# Side-chain replacements in an antibody Fv designed against PleD

Target, response regulator PleD: MTTKRILIIDDDDGVRDIIQISLEVAAGWEVITACCGTEGLQLAQSEQPDAILLDVMMPDMDGATTFKRLQANPATQQIPTILLTAKAKMSEKQQFIALGVTGVITKPFEAMDLVDQIRTLLRWTN

Starting Fv, numbered sequentially along each chain: VH: DVQLKQSGPGLVQPSQSLSITCTVSGFTLNDKPTHWVRQSPGKGLEWLGVIDSDDDKIYNAAFISRLTISKDNSKSQVFFKMNSLQANDTGIYYCGRERWQGIMHYWGQGTSVTVSS VL: DIQMTQTTSSLSASLGDRVTISCRASQDVRAFLNWYQQKPDGTVKLLIYYASSLQSGVPSRFSGSGSGTDYSLTISNLEQEDIATYFCQQNMIFPYTFGGGTKLEIK

This is the structural model for those sequences.
Amino acid sequence: MTTKRILIIDDDDGVRDIIQISLEVAAGWEVITACCGTEGLQLAQSEQPDAILLDVMMPDMDGATTFKRLQANPATQQIPTILLTAKAKMSEKQQFIALGVTGVITKPFEAMDLVDQIRTLLRWTN
Amino acid sequence: DVQLKQSGPGLVQPSQSLSITCTVSGFTLNDKPTHWVRQSPGKGLEWLGVIDSDDDKIYNAAFISRLTISKDNSKSQVFFKMNSLQANDTGIYYCGRERWQGIMHYWGQGTSVTVSS
Amino acid sequence: DIQMTQTTSSLSASLGDRVTISCRASQDVRAFLNWYQQKPDGTVKLLIYYASSLQSGVPSRFSGSGSGTDYSLTISNLEQEDIATYFCQQNMIFPYTFGGGTKLEIK
């Protein structure tokens, strides 16, 4: 079993830390963190993670813009991206799905539910 | 134990309205959206609409002119109303609790509706 | 709207058989595809979500597969309780749409 590597892009230090601990403890995955969209773009290319968890609401460059840039770059366009959002109208979630994100996960979440949803959306096995 | 219990009239005259109440237990309406689906003899299953915990609603465009979904959190009830029924609206109407993103995990028992011609 | 097609409307098999039910989407649904079982009394339950994920409490003889526009539900080791109608559903784009159903009968 190959250890999975996930990049978390979230500007909230507390949320980012909770997600990192949840994935590391509950799944044994390796976690890479970015505090903003710009850092996330750089790390996605340099680290080549197996997946990206991307927060929607970030200052300066939001998650939608970050995702579009990930898709526009041949080096990162194949990396599956799951959006994390605190709240969104159902029509907004549909727009993200139409853009090509792998899925949308709503905050707040429990650690085991987060891992299970990620495995489901990415079709990963334990 | 999650349950959705449906009530409403079984026989409706043409051009009348259908009202169904879905009473939920084992969870709160603040947690998950409720979806409505019907099954007709000629068309199978059709998704009709959804109401989420924040009262955000999406209706199937084919029904939006005559469909209203609402809820009362304090009573644990979701309300379905469809106006101007015709014979082809005959079928079984279901409410369901979402697992996530329109995946209906728990279904009500169904309400059989006959629109006499 | 995305059309979901189950070309086999009725299917007969023997106890212990392996049965495969097909579902085709009019466009790529990217594994946003679910399977439901409707018993003769009208009760409905979720079997498979996101093409291949088994819902908790569903027997492991049920499995889902597929990608793009082509998906399948497989029932191995068919049992009497599996008499039902099986529906696929896409949940990628509103309105969510269902296949026409495949009624499974045991010989």
């Amino acid at each position: 079993m190959t250890t999975k590597r996930i990049l978390i892009i979230d500007d909230d230090d507390g949320v980012r830390d909770i997600i990192q601990i949840s994935l590391e403890v509950a799944a044994g995955w390796e976690v890479i963190t970015a505090c903003c969209g710009t850092e996330g773009l750089q790390l996605a290319q340099s680290e080549q993670p197996d997946a990206i968890l991307l927060d929607v609401m970030m200052p300066d460059m939001d998650g939608a813009t970050t995702f579009k840039r990930l898709q526009a770059n041949p080096a990162t366009q194949q990396i599956p991206t799951i959006l994390l959002t605190a709240k969104a109208k159902m029509s907004e979630k549909q727009q993200f799905i139409a853009l090509g994100v792998t899925g949308v996960i709503t905050k707040p979440f429990e650690a085991m539910d987060l891992v299970d949803q990620i495995r489901t959306l990415l079709r990963w096995t334990n | 134990d999650v349950q959705l219990k449906q009530s409403g009239p079984g026989l409706v005259q043409p051009s009348q309205s259908l009202s169904i109440t879905c009473t939920v237990s084992g969870f709160t309406l603040n947690d998950k959206p409720t979806h409505w689906v019907r099954q007709s003899p000629g068309k199978g299953l059709e998704w009709l609409g959804v109401i989420d915990s924040d009262d955000d609603k999406i209706y199937n465009a084919a029904f939006i002119s005559r469909l209203t979904i609402s809820k009362d959190n304090s009573k644990s009830q979701v309300f379905f109303k469809m106006n101007s029924l015709q014979a082809n609206d005959t079928g079984i109407y279901y409410c369901g609790r979402e697992r996530w993103q329109g995946i209906m995990h728990y279904w009500g028992q169904g309400t059989s509706v006959t629109v006499s011609s | 709207d995305i059309q979901m097609t189950q070309t086999t409307s009725s299917l007969s098999a023997s106890l212990g058989d392996r049965v495969t039910i097909s579902c085709r989407a009019s466009q790529d649904v990217r594994a946003f595809l679910n399977w439901y079982q409707q018993k003769p009394d009208g009760t409905v339950k979720l079997l498979i979500y996101y093409a291949s994920s088994l819902q908790s409490g569903v027997p492991s003889r049920f499995s889902g597969s597929g990608s793009g526009t082509d998906y399948s539900l497989t029932i191995s080791n068919l049992e009497q309780e599996d008499i039902a109608t099986y529906f696929c559903q896409q949940n990628m784009i509103f309105p969510y749409t269902f296949g026409g159903g495949t009624k499974l009968e045991i010989k």

All structures and binding effects described here were predicted by computation, not measured.

## The VL loops and neighbouring CDR-H3

By the model's reckoning, the VH p.Asp31Asn/VL p.Ile93Leu mutant was a stronger binder than the starting design, and it became the running best. VL Leu93 rested against target Gln94, which isoleucine had only grazed, while VH residue 31 made no stable contact in either form. Elsewhere, VH Gln101 gained hydrogen bonds to target Gln117 and the Val104 backbone, and VH Trp100 left target Leu121.

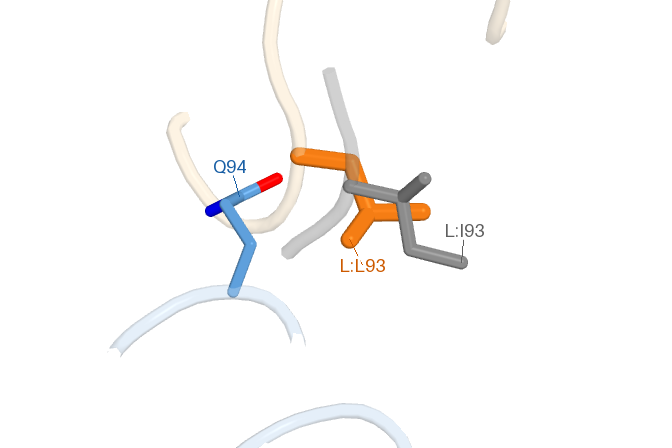
VL p.Ile93Leu beside target Gln94, with the old side chain gray, the new one orange and target residues blue. In every panel, a dashed line is a polar contact in that particular model; the discussion ignores those that don't recur across predictions.

When VH p.Gln101Arg/VL p.Ala31Ile/VL p.Leu33Ala was applied, binding was predicted to strengthen, and all three replacements were kept. VL Ile31 reached target Leu121 as well as Arg123, plausibly burying more nonpolar surface than alanine. VH Arg101 gave up the glutamine's hydrogen bonds and lay against target Ile97, while VH Trp100 gained a hydrogen bond to target Asp113. VL residue 33 stayed outside the interface.

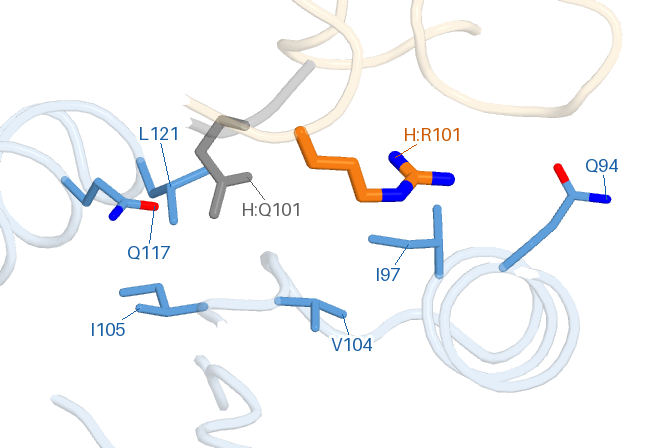
VH p.Gln101Arg with target Gln94, Ile97, Val104, Gln117 and Leu121.

In the modelled complex, VL p.Tyr49Glu/VL p.Leu93Gly was an affinity-reducing change and was discarded. VL Glu49 still met target Thr120, but VL Gly93, lacking a side chain, scarcely reached target Gln94. Target Asp113 also lost its salt bridge with VH Arg99 and its hydrogen bond with VH Trp100, which new hydrogen bonds elsewhere apparently did not offset.

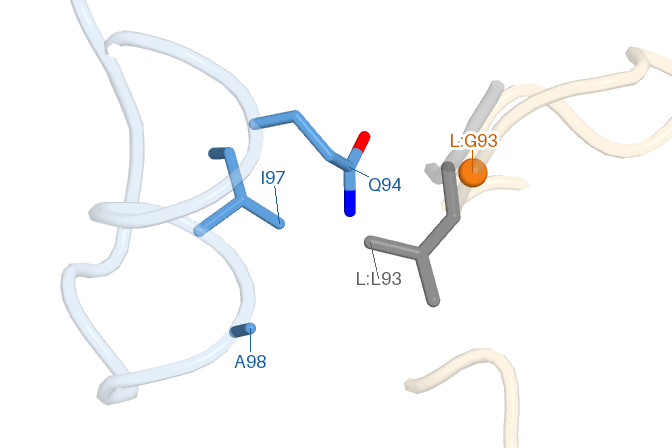
VL p.Leu93Gly with target Gln94, Ile97 and Ala98.

## Contacts around target Met90, Ile97 and Thr120

Compared with the running best, the binder carrying VH p.Asp56Tyr/VH p.Trp100Phe showed a large predicted loss of affinity and was dropped. It could not be placed reliably on the target, so its contacts were unknown. VH Asp56 had hydrogen-bonded to the target Met90 backbone, a fit that a bulky ring may have disrupted. Phenylalanine, in turn, lacked the indole NH that VH Trp100 could offer target Asp113.

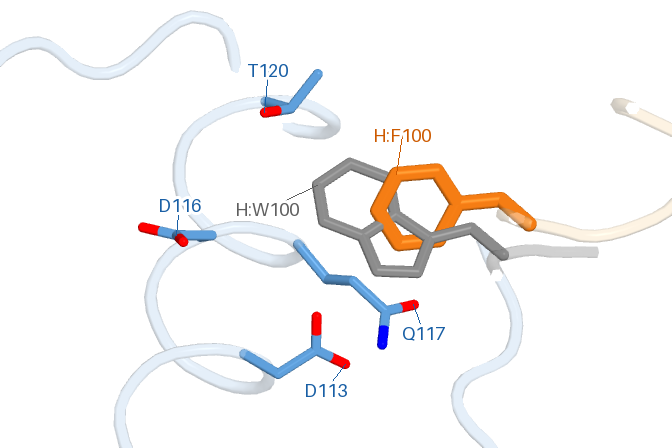
VH p.Trp100Phe laid onto the earlier design's pose, with target Asp113, Asp116, Gln117 and Thr120.

The model rated VL p.Arg30Val/VL p.Leu93Val/VL p.Phe94Val a far weaker binder than the running best, which was retained. Again, no dependable binding geometry emerged. VL Arg30 had hydrogen-bonded to the backbone of target Ile97 and Val101, VL Leu93 had touched target Gln94, and VL Phe94 had covered target Met90 and Gln94. Short, nonpolar valines probably supplied neither the reach nor the donor groups required.

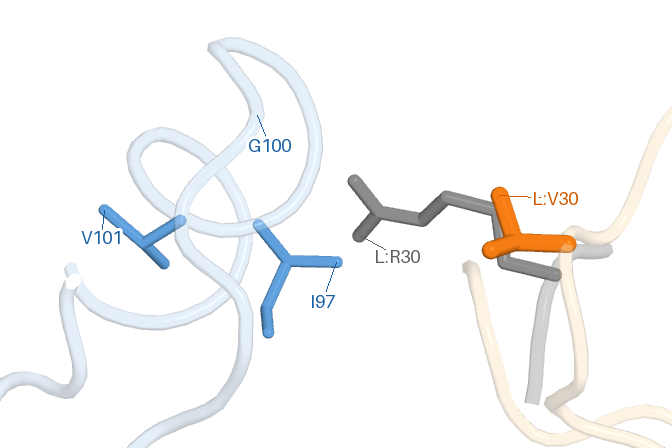
VL p.Arg30Val laid onto the earlier design's pose, with target Ile97, Gly100 and Val101.

With VH p.Asn31Val/VL p.Tyr50Thr applied, binding was expected to weaken sharply, and the pair was set aside. VL Tyr50 had spanned target Thr120 and Leu121 and hydrogen-bonded through its backbone to target Arg123, whereas the smaller threonine kept only Thr120. VH residue 31 lost a marginal contact with target Pro108, and the polar links from VH Arg99 and Trp100 to target Asp113 disappeared.

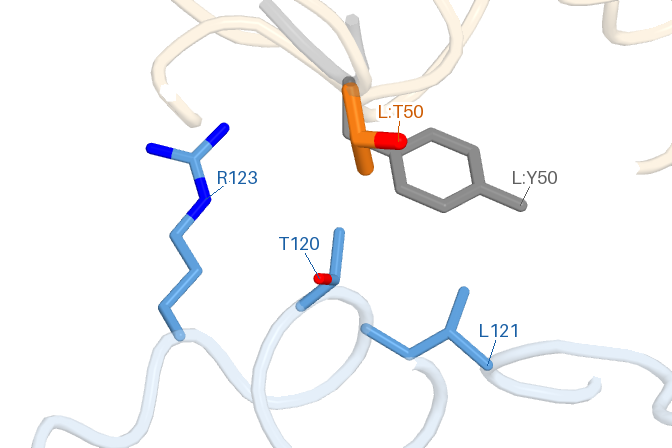
VL p.Tyr50Thr with target Thr120, Leu121 and Arg123.

## CDR-H3 and the target helices

For the complex, VH p.Arg99Lys/VH p.Arg101Gln/VL p.Ser52Asp was computed to reduce affinity, and it was not carried forward. VH Lys99 did not maintain the salt bridge to target Asp113, and VH Gln101 only brushed target Ile97 and Val104. VL Asp52 turned a hydrogen bond with target Arg123 into a salt bridge, seemingly too little compensation.

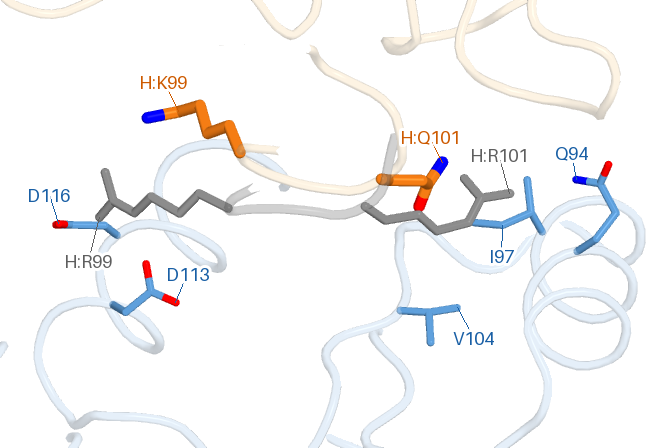
VH p.Arg99Lys/VH p.Arg101Gln with target Gln94, Ile97, Val104, Asp113 and Asp116.

Relative to the running best, the binder carrying VH p.Arg99Lys/VH p.Arg101Tyr showed a predicted gain in affinity, and it took over as the running best. Where VH Arg101 had lain against target Ile97 alone, the tyrosine engaged target Lys93, Ile97 and Val104. A broad ring suited these aliphatic side chains and may have outweighed the lost salt bridge between VH residue 99 and target Asp113. At target Gln94, a hydrogen bond from the VL Met92 backbone appeared as packing by VL Leu93 lapsed.

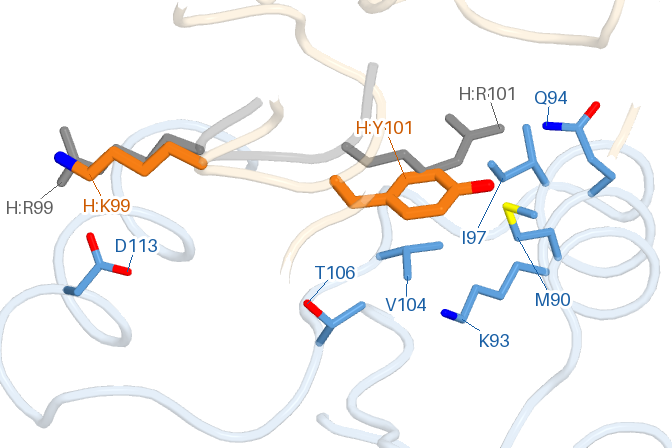
VH p.Arg99Lys/VH p.Arg101Tyr with target Lys93, Ile97, Val104 and Asp113.

By the model's estimate, VH p.Trp100Leu/VH p.Tyr101Glu bound far more weakly than the running best, and it was rejected. VH Trp100 had stretched across target Asp113, Asp116, Gln117 and Thr120, but leucine held none of them steadily. VH Glu101 merely skimmed target Lys93, suggesting that a complementary charge was a poor substitute for ring packing.

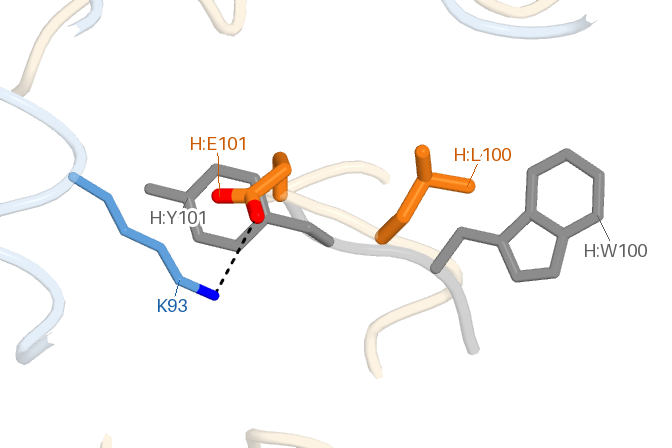
VH p.Trp100Leu/VH p.Tyr101Glu near target Lys93, with the old binder laid onto the new pose.

When VH p.Trp100His/VL p.Ser53Thr/VL p.Tyr96Thr was introduced, predicted binding weakened greatly, leaving the running best unchanged. The smaller ring of VH His100 retained only target Gln117, with no hydrogen bond to Asp113. VL Thr53 settled against target Thr120, while VL Thr96 lost the tyrosine's faint contact with target Gln94. VH Tyr101 also exchanged target Val104 for Met90 and Gln94.

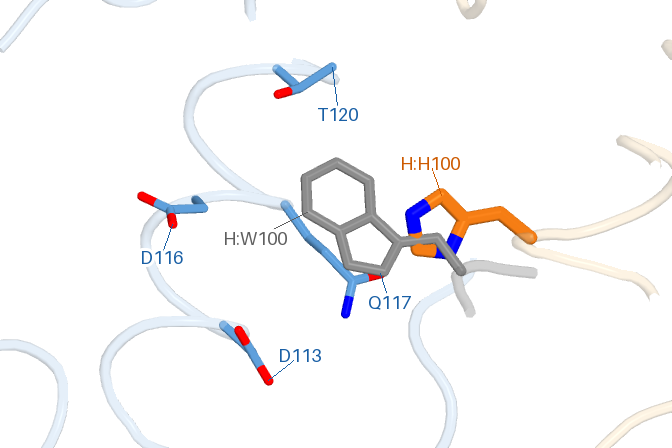
VH p.Trp100His with target Asp113, Asp116, Gln117 and Thr120.

In the computed complex, VH p.Trp100Phe/VH p.Tyr101Gln was a strongly affinity-reducing change and was not kept. VH Phe100 contacted only target Gln117, and VH Gln101 only target Ile97. Aromaticity alone thus seemed insufficient at VH position 100, although the effects of the two replacements could not be separated.

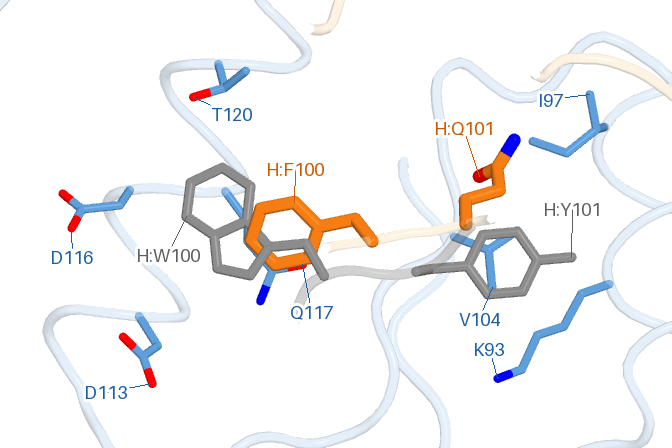
VH p.Trp100Phe/VH p.Tyr101Gln with target Lys93, Ile97, Val104, Asp113, Gln117 and Thr120.

## The target's nonpolar patches and their rims

Against the running best, the VH p.Leu29Phe/VL p.Ile31Ala mutant showed a large loss of modelled affinity and was discarded. Restoring VL Ala31 removed that position's contact with target Leu121 and most of its contact with Arg123, consistent with a need for nonpolar bulk. VH Tyr101 also lost target Lys93. VH residue 29 had no stable target contact in either form, though an indirect effect remained possible.

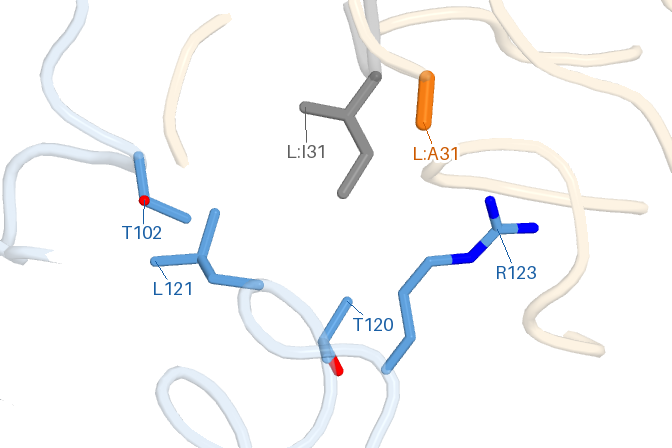
VL p.Ile31Ala with target Thr102, Thr120, Leu121 and Arg123.

The model judged VH p.Tyr101Leu/VL p.Ala51Thr a weaker binder than the running best, and neither replacement was retained. VH Leu101 only grazed target Ile97 and lost Lys93 and Val104, while VL residue 51 stayed at the fringe of target Arg123. The tyrosine's length and flat shape therefore appeared to matter beyond simple hydrophobicity.

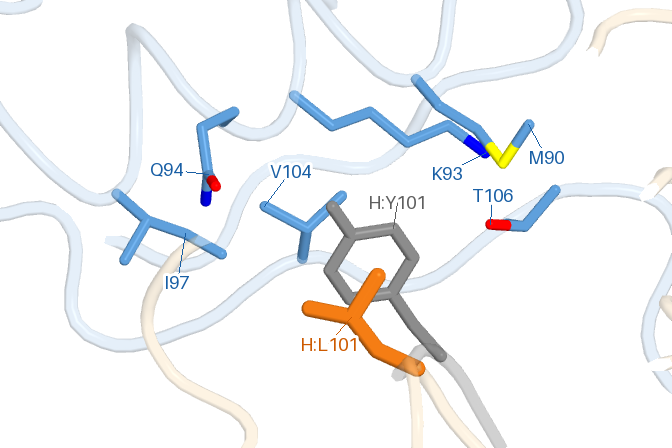
VH p.Tyr101Leu with target Met90, Lys93, Gln94, Ile97, Val104 and Thr106.

Once VH p.Asp56Trp/VL p.Met92Leu was applied, binding was expected to weaken severely, and the mutant was dropped. VH Trp56 lay against target Ala88, forfeiting the aspartate's packing with target Lys89 and Met90 and its hydrogen bond to the Met90 backbone. VL Leu92 reached target Ile97 but lost the main-chain hydrogen bond to target Gln94. The new nonpolar contacts apparently could not replace these polar ones.

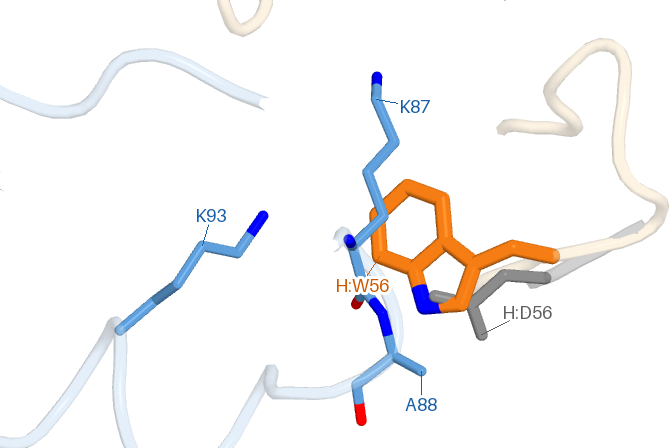
VH p.Asp56Trp near target Lys87, Ala88 and Lys93, with the old binder laid onto the new pose.

In the modelled complex, VH p.Lys99Arg/VL p.Arg30Tyr/VL p.Phe94Tyr reduced affinity greatly and was not adopted. VL Tyr30 leaned on target Ile97 without the arginine's hydrogen bonds, VL Tyr94 made no lasting contact, and VH Arg99 did not recover its salt bridge. The Fv shifted on the target, with VH Val50 and Asp52 leaving target Met90, so the loss could not be assigned to one replacement.

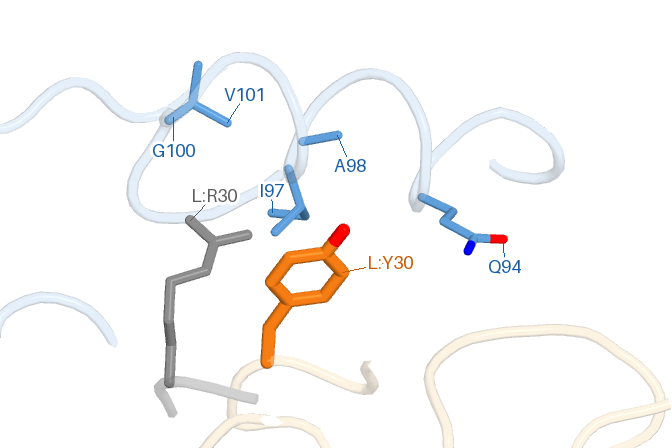
VL p.Arg30Tyr with target Gln94, Ile97, Ala98, Gly100 and Val101.

## The whole interface

The best design overall carried VH p.Asp31Asn/VH p.Arg99Lys/VH p.Gln101Tyr and VL p.Ala31Ile/VL p.Leu33Ala/VL p.Ile93Leu, and was predicted to bind far better than the starting Fv.

Final Fv: VH: DVQLKQSGPGLVQPSQSLSITCTVSGFTLNNKPTHWVRQSPGKGLEWLGVIDSDDDKIYNAAFISRLTISKDNSKSQVFFKMNSLQANDTGIYYCGREKWYGIMHYWGQGTSVTVSS VL: DIQMTQTTSSLSASLGDRVTISCRASQDVRIFANWYQQKPDGTVKLLIYYASSLQSGVPSRFSGSGSGTDYSLTISNLEQEDIATYFCQQNMLFPYTFGGGTKLEIK

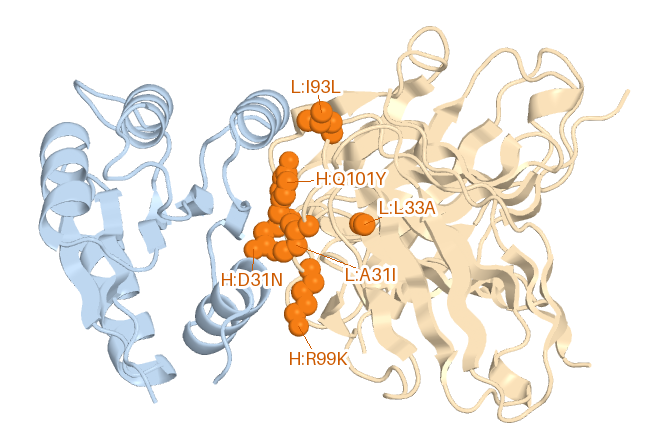
The whole final complex, with the target pale blue, the binder pale orange and side chains that differ from the start as orange spheres.

The predictions favored large aromatic residues in CDR-H3: VH Trp100 to span the target helix from Asp113 to Thr120 and hydrogen-bond to Asp113, and VH Tyr101 to cover target Lys93, Ile97 and Val104. They also favored the bulk of VL Ile31 and Tyr50 around target Leu121, and VL Phe94 at target Met90, alongside VH Val50, Asp52 and Ile58. The preferred polar anchors were a compact VH Asp56 and a long, donor-rich VL Arg30, both bonded to target backbone, with the VL Met92 and Phe94 main chain holding target Gln94.

Mutants fared worse when they shrank the packing residues, put aromatic rings in place of VH Asp56 or VL Arg30, or placed a carboxylate at VH position 101. Because every mutant combined replacements, these positional preferences remained inferences.